# An antibody Fv against cytochrome b-c1 complex subunit 7

The target was subunit 7 of the eukaryotic cytochrome b-c1 complex, part of the mitochondrial respiratory chain. The binding site was largely helical and rich in charged and polar side chains.

Target sequence: MAYLIPRILSQRSETAARQLFKMNGYNRYGFYHDDLIGGYNNTINPTVAEAYRRLLIDKPEEHDQRVYRALRASQLKIRKEILPEDQWTTYEEDMTKGRYLQPYLRQIEEEEREKARFAVEE

Starting Fv: VH: EVQLVESGGGLVQPGGSLRLSCAASGFTFDYYGMTWVRQAPGKGLEWVSYIRLSGSTTYYADSVKGRFTISRDNSKNTLYLQMNSLRAEDTAVYYCARPLFPGGPSGLDVWGQGTLVTVSS VL: DIQMTQSPSSLSASVGDRVTITCQASQDIRYSLNWYQQKPGKAPKLLIYDADLLHTGVPSRFSGSGSGTDFTFTISSLQPEDIATYYCQQGYSPPRTFGQGTKVEIK

Here is the predicted structure of the unmutated complex.
Amino acid sequence: MAYLIPRILSQRSETAARQLFKMNGYNRYGFYHDDLIGGYNNTINPTVAEAYRRLLIDKPEEHDQRVYRALRASQLKIRKEILPEDQWTTYEEDMTKGRYLQPYLRQIEEEEREKARFAVEE
Amino acid sequence: EVQLVESGGGLVQPGGSLRLSCAASGFTFDYYGMTWVRQAPGKGLEWVSYIRLSGSTTYYADSVKGRFTISRDNSKNTLYLQMNSLRAEDTAVYYCARPLFPGGPSGLDVWGQGTLVTVSS
Amino acid sequence: DIQMTQSPSSLSASVGDRVTITCQASQDIRYSLNWYQQKPGKAPKLLIYDADLLHTGVPSRFSGSGSGTDFTFTISSLQPEDIATYYCQQGYSPPRTFGQGTKVEIK
């Protein structure tokens, strides 16, 4: 049943992803998934810091919008509130706009893998 | 420069239809939900409709629900309001507006200059 | 729908006076309250968002306060250019209704 298994798994993967999104709850603060990979002021993880630095160079408006989402979420947390439901991040928005850091993280991971390969080959 | 420019207003008879357009420039349009607000001559502001950044979800005031349809074309940076079954009480200046932040607070920081819709026999 | 009741509907004050406008929501809207200024023939201008946050480029004589259902907008020292109609708007849930407006004039 190889033909049916790929379609069934694709449908179930989508359903499971939607359920996980609902259970995480970050969307109720207007966050995207990638907003949470590292803090706005968190520079401890050098891979994440480099990804944000590249984002700032390539897409400064998108970088600045992440800063604004973090500021609004900070106010909500201080007030112990969530956004009204019509302002929650949707799954569709998160799966598109919310993955903005992934290209940079993949670039950096590939660069680090290449460095490790050269270090072993010396 | 960030700009919103409405067009498509005019004189129409009761029961008629009209489509308003709002051309956006100077910012990344598909990062923002968009709002229509109207103001009857000599009256206050009335919230009309809102559409999320992807166009997936829409909201309407009760006074226009079922008659008006908000839509957007992100490839053309344009917001639309299709107005059907128009009534005299729909006579107003119609503004399109952008919120201060994408997905954030409701404060509307960029407004067009408005387009006048007159519904009279 | 959340009803927004603004008071007063109009006022006159002298240059330099403190002006206060109130806005009451029919239910709890947390801090989701915006204030706008509109001059005749012009589109509205955002002054204050989220009850007390001053929008960029707005003079510091404008301020807002409150939460829940009761909100206040203040002009600390009225200037001639502040002649306008002022609106509150709840941003909590659609329909995101406006107050009926307050017309401010100079004596």

All structures and outcomes here were computed by a model, and none was tested by experiment. Binder residues are marked heavy or light, and numbering runs sequentially along each chain rather than by an antibody scheme.

In the starting model, heavy CDR-H1 reached target Glu61, Glu62, Gln65 and Lys97, while CDR-H3 lay against target Gln65 and Tyr68. CDR-H2 covered the target's stretch from Asp86 to Lys97. The light chain met target Arg72 and the segment from Arg79 to Gln87. Each variant was built on the best design so far, the incumbent, and compared with it.

## CDR-L3, CDR-H2 and the target's acidic stretch

Light G91D, in CDR-L3, was predicted to be neutral. Light Gly91 had made a backbone hydrogen bond to target Gln87, and the aspartate kept that bond without adding a contact. The starting design remained the incumbent.

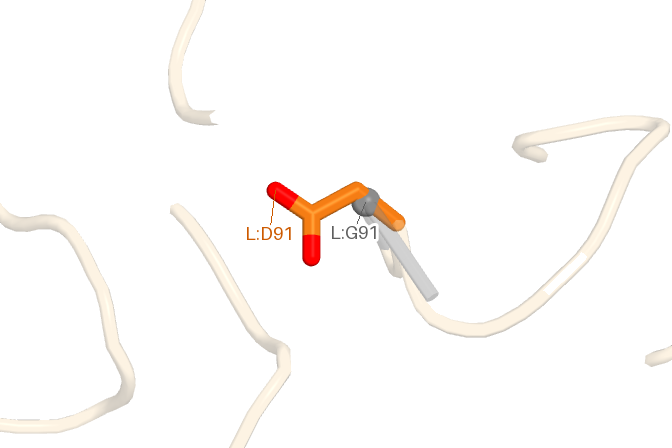
Light G91D, with the old side chain gray and the new one orange; target residues, blue in these close-ups, are here too distant to be drawn. Only one of the repeated predictions is pictured each time, with dashes for its possible hydrogen bonds; the text counts only contacts that most of the models share.

Heavy S54L, in CDR-H2, was predicted to be strongly beneficial. The serine had only grazed target Glu93, whereas the leucine packed against target Glu92 and Glu93. Glutamate has a short hydrocarbon stem beneath its charge, and the leucine probably covered nonpolar surface that serine was too small to reach. This variant became the incumbent.

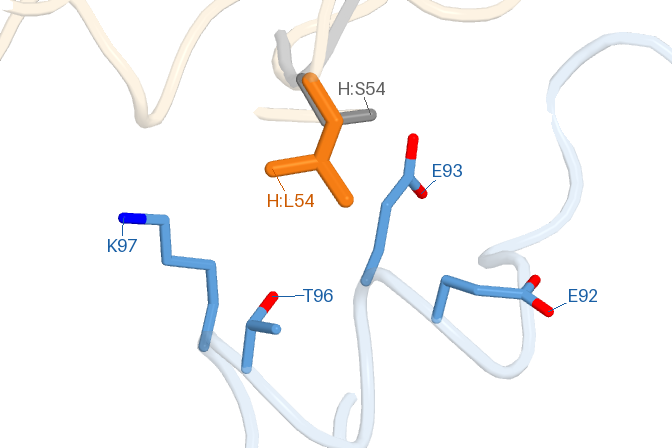
Heavy S54L beside target Glu92, Glu93, Thr96 and Lys97.

The combination heavy Y59K + light R30N + light R96Q was predicted to be deleterious. In CDR-H2, heavy Tyr59 had rested against target Asp86, which the lysine scarcely reached. In CDR-L3, light Arg96 had formed a salt bridge with the same aspartate, and the glutamine found no lasting contact. Light Asn30, in CDR-L1, still packed against target Glu81. A looser hold on target Asp86 was a plausible cause, though the mutations were not separated, and none was kept.

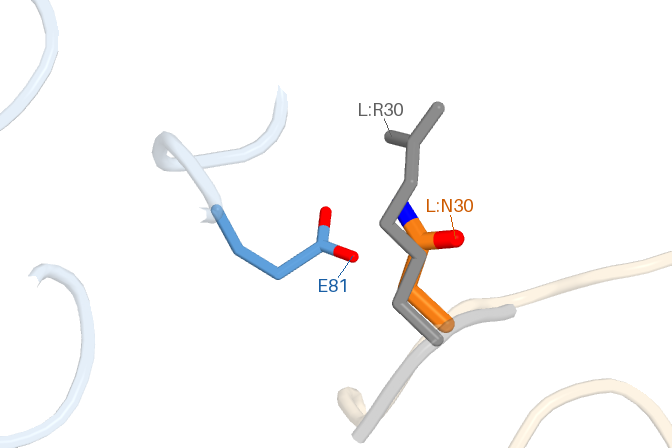
Light R30N beside target Glu81.

## The loops near target Glu61 and Gln87

For heavy F27L + heavy P105S + light G91D, the predicted effect was beneficial. Heavy position 27, in CDR-H1, only brushed target Glu61 with either side chain. In CDR-H3, heavy Pro105 had packed against target Arg72 and Gln87, while the serine made just glancing contact with target Asp86 and Gln87. Light Asp91 kept the backbone bond to target Gln87, and elsewhere heavy Tyr31 gained packing against target Tyr32. These contacts did not clearly explain the gain, and no single mutation could be credited. All three passed into the new incumbent.

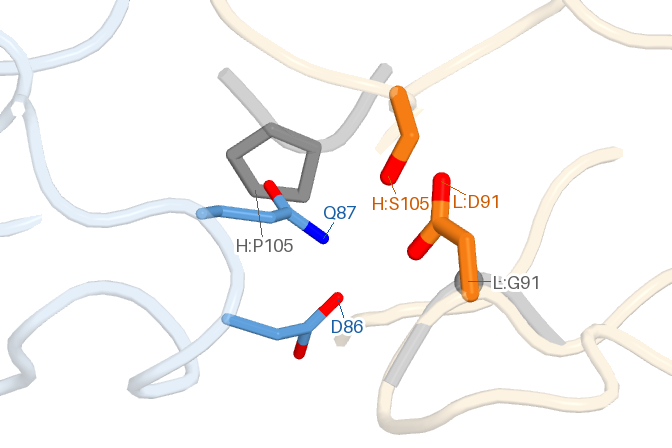
Heavy P105S + light G91D near target Asp86 and Gln87, with the old binder laid onto the new pose.

Heavy G26S, in CDR-H1, was predicted to be beneficial and was carried forward. The glycine had been at the edge of contact with target Glu61, and the serine had no consistent partner on the target. Nearby, heavy Thr28 lost its backbone hydrogen bond to target Glu61 but gained packing against target Gln65. Heavy Tyr32 formed a hydrogen bond to that glutamine, and heavy Phe101 reached target Leu71. The effect therefore seemed indirect, perhaps because replacing a flexible glycine altered how the loop sat.

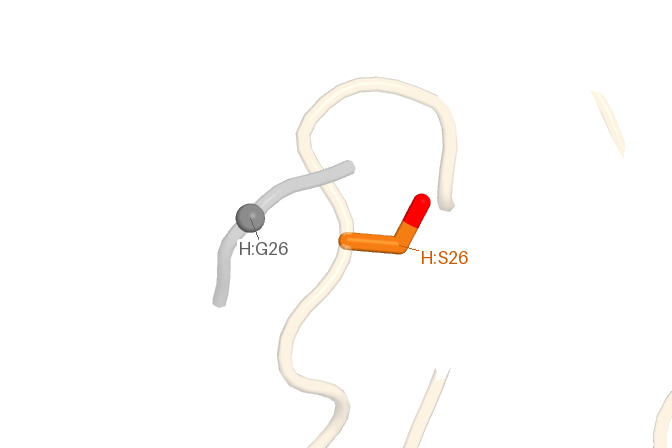
Heavy G26S, with no target residue near enough to be drawn.

## Heavy Arg52 and the aromatic side chains

Heavy R52W, in CDR-H2, was predicted to be strongly deleterious. The arginine had hydrogen-bonded to the backbone of target Asp86 and Trp88 and formed a salt bridge with target Glu93. With tryptophan, the Fv could not be placed on the target with confidence. A bulky, uncharged indole presumably could not replace a guanidinium group that linked backbone oxygens and a carboxylate. The arginine stayed.

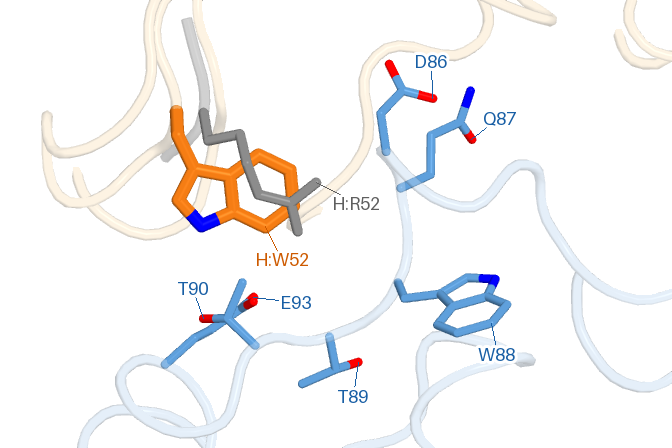
Heavy R52W among target Asp86, Gln87, Trp88, Thr89, Thr90 and Glu93.

Heavy Y59F + heavy F101K + light Y31W gave a variant predicted to be strongly deleterious, and it was dropped. In the incumbent, heavy Tyr59 lay against target Asp86, heavy Phe101 of CDR-H3 against target Tyr68, Leu71 and Arg72, and light Tyr31 of CDR-L1 against target Arg79 and Glu81. The variant's binding mode was too uncertain to assign new contacts. Lysine seemed a poor match for a partly nonpolar patch containing an arginine, but its share of the loss was unknown.

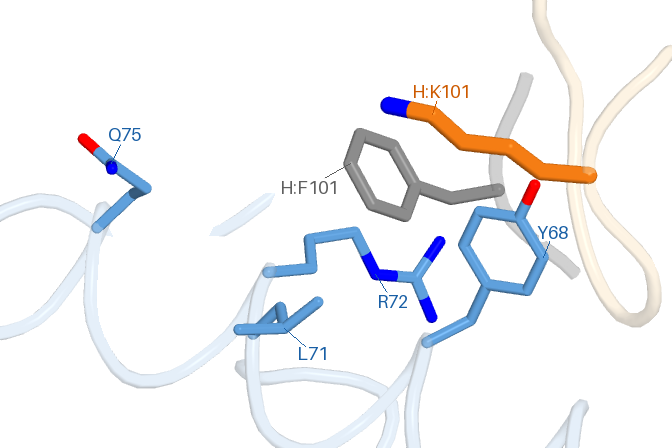
Heavy F101K with target Tyr68, Leu71, Arg72 and Gln75.

With heavy D30Y + Y31N + F101W, the predicted result was strongly deleterious. In CDR-H1, replacing heavy Asp30 removed a salt bridge to target Lys97, although the tyrosine packed against and hydrogen-bonded to target Glu62 and Lys97. Heavy Asn31 also hydrogen-bonded to those residues, but lacked the old ring's packing against target Tyr32, Glu62, Gln65 and Lys97. Heavy Trp101 kept the phenylalanine's partners and added target Gln75, while heavy Leu54 lost touch with target Thr96. The new contacts apparently did not make up for those lost, and the incumbent stood.

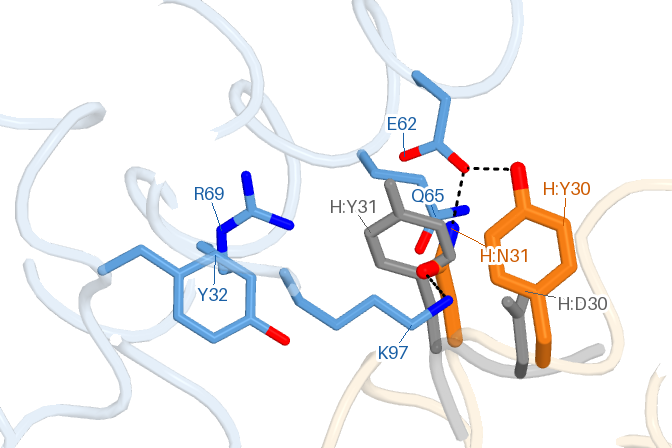
Heavy D30Y + Y31N near target Tyr32, Glu62, Gln65, Arg69 and Lys97.

Heavy F101L + light R30K + light Y92M was predicted to be strongly deleterious. Heavy Leu101 still met target Tyr68 and Arg72, but exchanged target Leu71 for Gln65 and Arg69. Light Lys30 packed against target Glu81 without the salt bridge that arginine made in the incumbent. In CDR-L3, light Met92 settled against target Pro84, which the tyrosine had only skimmed. CDR-H1 gained hydrogen bonds to target Glu61 and lost packing against target Tyr32 and Gln65. A shifted heavy chain or the missing salt bridge could have been responsible, and the variant was set aside.

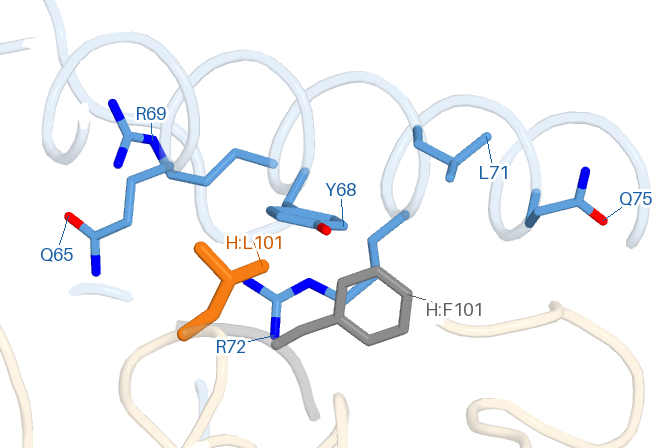
Heavy F101L with target Gln65, Tyr68, Arg69, Leu71, Arg72 and Gln75.

The single CDR-H1 mutation heavy Y32P was predicted to be strongly deleterious. The tyrosine had both packed against and hydrogen-bonded to target Gln65, whereas proline made only faint contact with target Tyr32 and Glu93. Heavy Thr28, Asp30 and Tyr31 each lost some packing, and heavy Asp30 came close to the like-charged target Glu62. Proline probably distorted the loop as well as removing a useful side chain, and it was not kept.

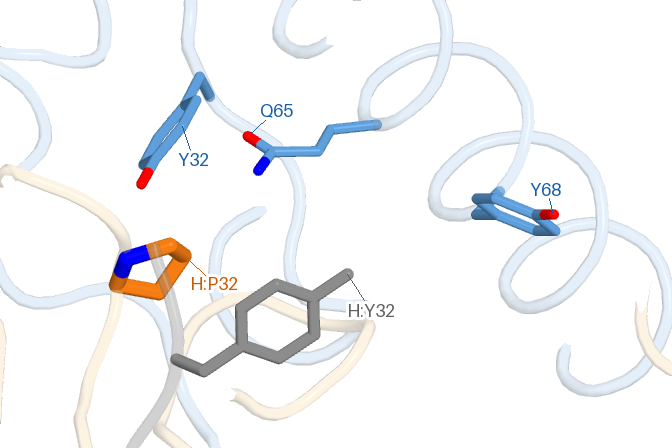
Heavy Y32P near target Tyr32, Gln65 and Tyr68.

## Heavy position 27 in CDR-H1

Heavy L27H was predicted to be neutral. Like leucine, histidine hardly touched target Glu61. The hydrogen bond from heavy Tyr31 to target Glu62 disappeared at little apparent cost, and the incumbent was unchanged.

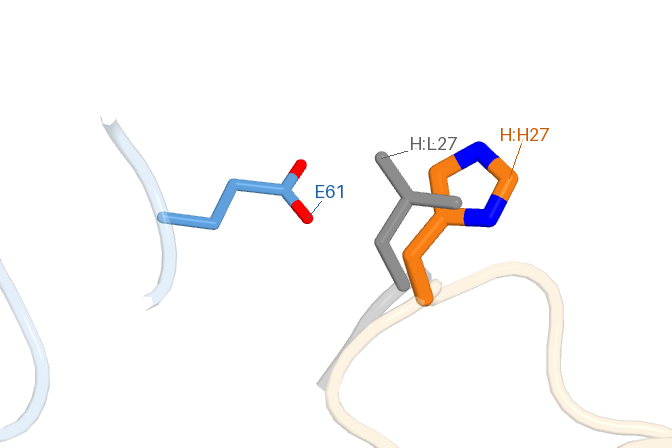
Heavy L27H beside target Glu61.

At the same position, heavy L27M was predicted to be deleterious. Methionine was just as marginal a contact for target Glu61. Heavy Thr28 regained its backbone bond to that glutamate, and heavy Ser105 gained a hydrogen bond to target Gln87. However, the contacts with target Gln65 and Leu71 that had appeared with heavy G26S were lost. Since no residue tried here engaged the target closely, the position probably acted through loop shape. Leucine was retained.

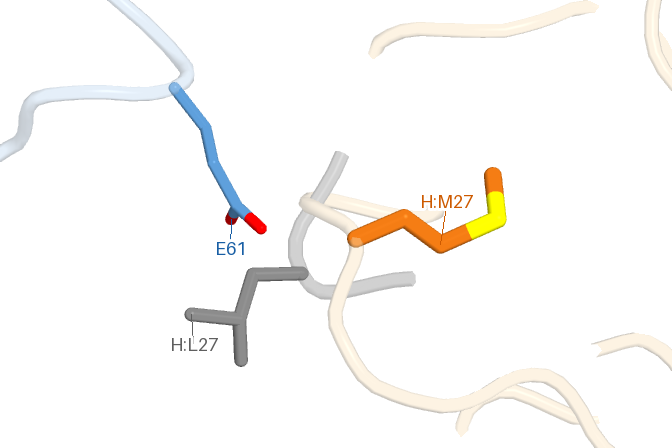
Heavy L27M beside target Glu61.

## Around target Asp86 and the Tyr68 helix

On its own, heavy Y59F was predicted to be neutral, and the incumbent kept its tyrosine. Phenylalanine packed against target Asp86 as tyrosine had, so the hydroxyl appeared dispensable. This also suggested that the earlier loss with heavy Y59F + heavy F101K + light Y31W arose mainly from one or both of the other mutations.

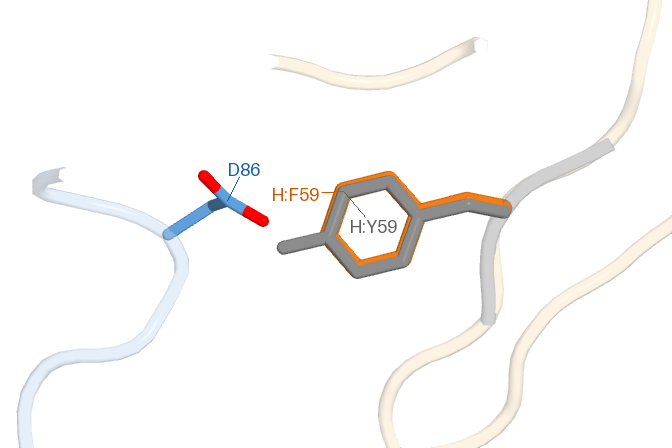
Heavy Y59F beside target Asp86.

Heavy T28Q + L54H + F101Q was predicted to be strongly deleterious. Heavy Thr28 had packed against target Glu61 and Gln65, heavy Leu54 against target Glu92, Glu93 and Thr96, and heavy Phe101 against target Tyr68, Leu71 and Arg72. No reliable arrangement of the complex emerged, and the variant was discarded. More polar side chains in every heavy CDR may have weakened too much packing at once.

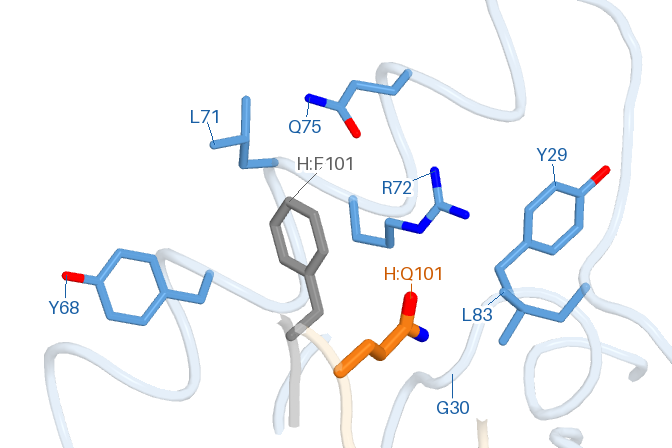
Heavy F101Q near target Tyr68, Leu71, Arg72 and Gln75, with the variant laid onto the earlier design's pose.

In CDR-L3, light P94L was predicted to be deleterious. Both residues packed against target Asp86, so the local contact did not explain the result. Farther away, heavy Phe101 lost target Leu71, and the framework residue light Tyr49 lost its packing against target Gln75. The rigid proline, which was retained, may have helped set the angle at which the Fv met the target.

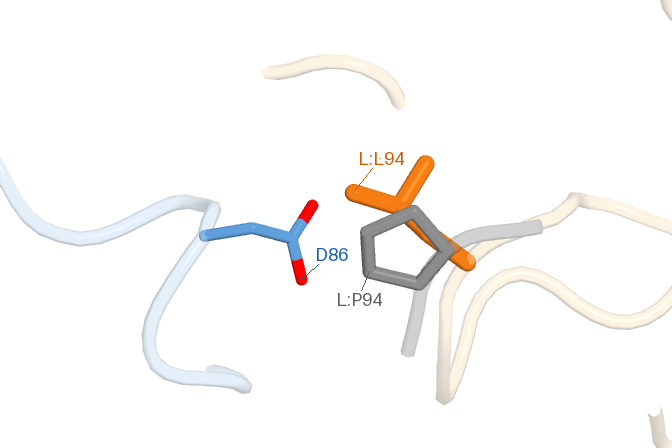
Light P94L beside target Asp86.

Heavy S105G, in CDR-H3, was predicted to be neutral and was not adopted. Glycine preserved the serine's backbone hydrogen bond to target Gln87 and added one to target Arg72. The serine side chain thus seemed to offer little net advantage.

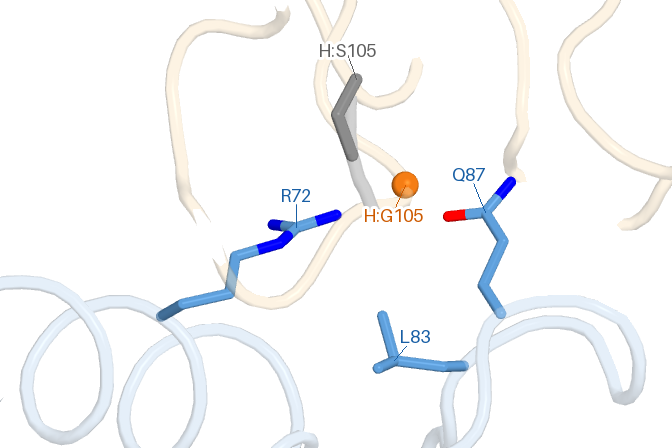
Heavy S105G with target Arg72, Leu83 and Gln87.

## The interface as a whole

The best design carried heavy G26S + F27L + S54L + P105S and light G91D. Relative to the start, this set was predicted to be strongly beneficial, and its interface was modelled with confidence.

Final Fv: VH: EVQLVESGGGLVQPGGSLRLSCAASSLTFDYYGMTWVRQAPGKGLEWVSYIRLLGSTTYYADSVKGRFTISRDNSKNTLYLQMNSLRAEDTAVYYCARPLFPGGSSGLDVWGQGTLVTVSS VL: DIQMTQSPSSLSASVGDRVTITCQASQDIRYSLNWYQQKPGKAPKLLIYDADLLHTGVPSRFSGSGSGTDFTFTISSLQPEDIATYYCQQDYSPPRTFGQGTKVEIK

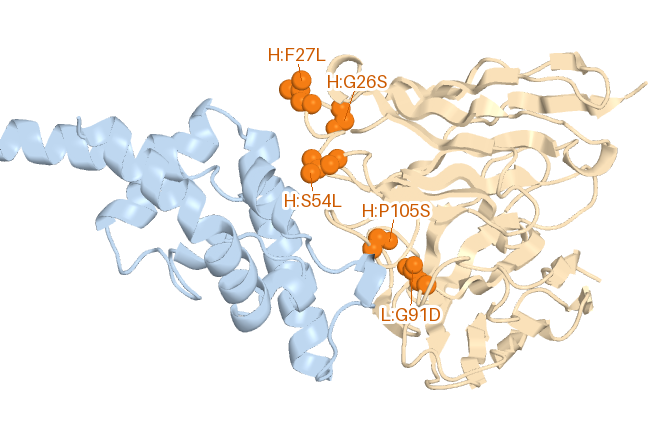
The whole final complex, with the target pale blue, the binder pale orange and the side chains that differ from the start as orange spheres.

The predictions favored a binder that combined complementary charges with close packing. The clearest single-mutation evidence supported arginine at heavy 52 for target Glu93 and the nearby backbone, leucine at heavy 54 against target Glu92, Glu93 and Thr96, and tyrosine over proline at heavy 32, facing target Gln65. Heavy Ser26 and light Pro94 were also preferred, probably for loop shape. Heavy 59 accepted tyrosine or phenylalanine, heavy 105 serine or glycine, and heavy 27 leucine or histidine, though methionine there fared worse.

Other preferences rested on combined mutations and were less certain. Every variant that replaced heavy Phe101 on the target's Tyr68, Leu71 and Arg72 patch was predicted to be strongly deleterious, but each carried other changes. The same caution applied to keeping the ring of heavy Tyr31 and the salt bridges from heavy Asp30 to target Lys97, light Arg30 to target Glu81, and light Arg96 to target Asp86. Overall, the predictions disfavored breaking these charge pairs or trading packing side chains for more polar ones, even where new hydrogen bonds appeared.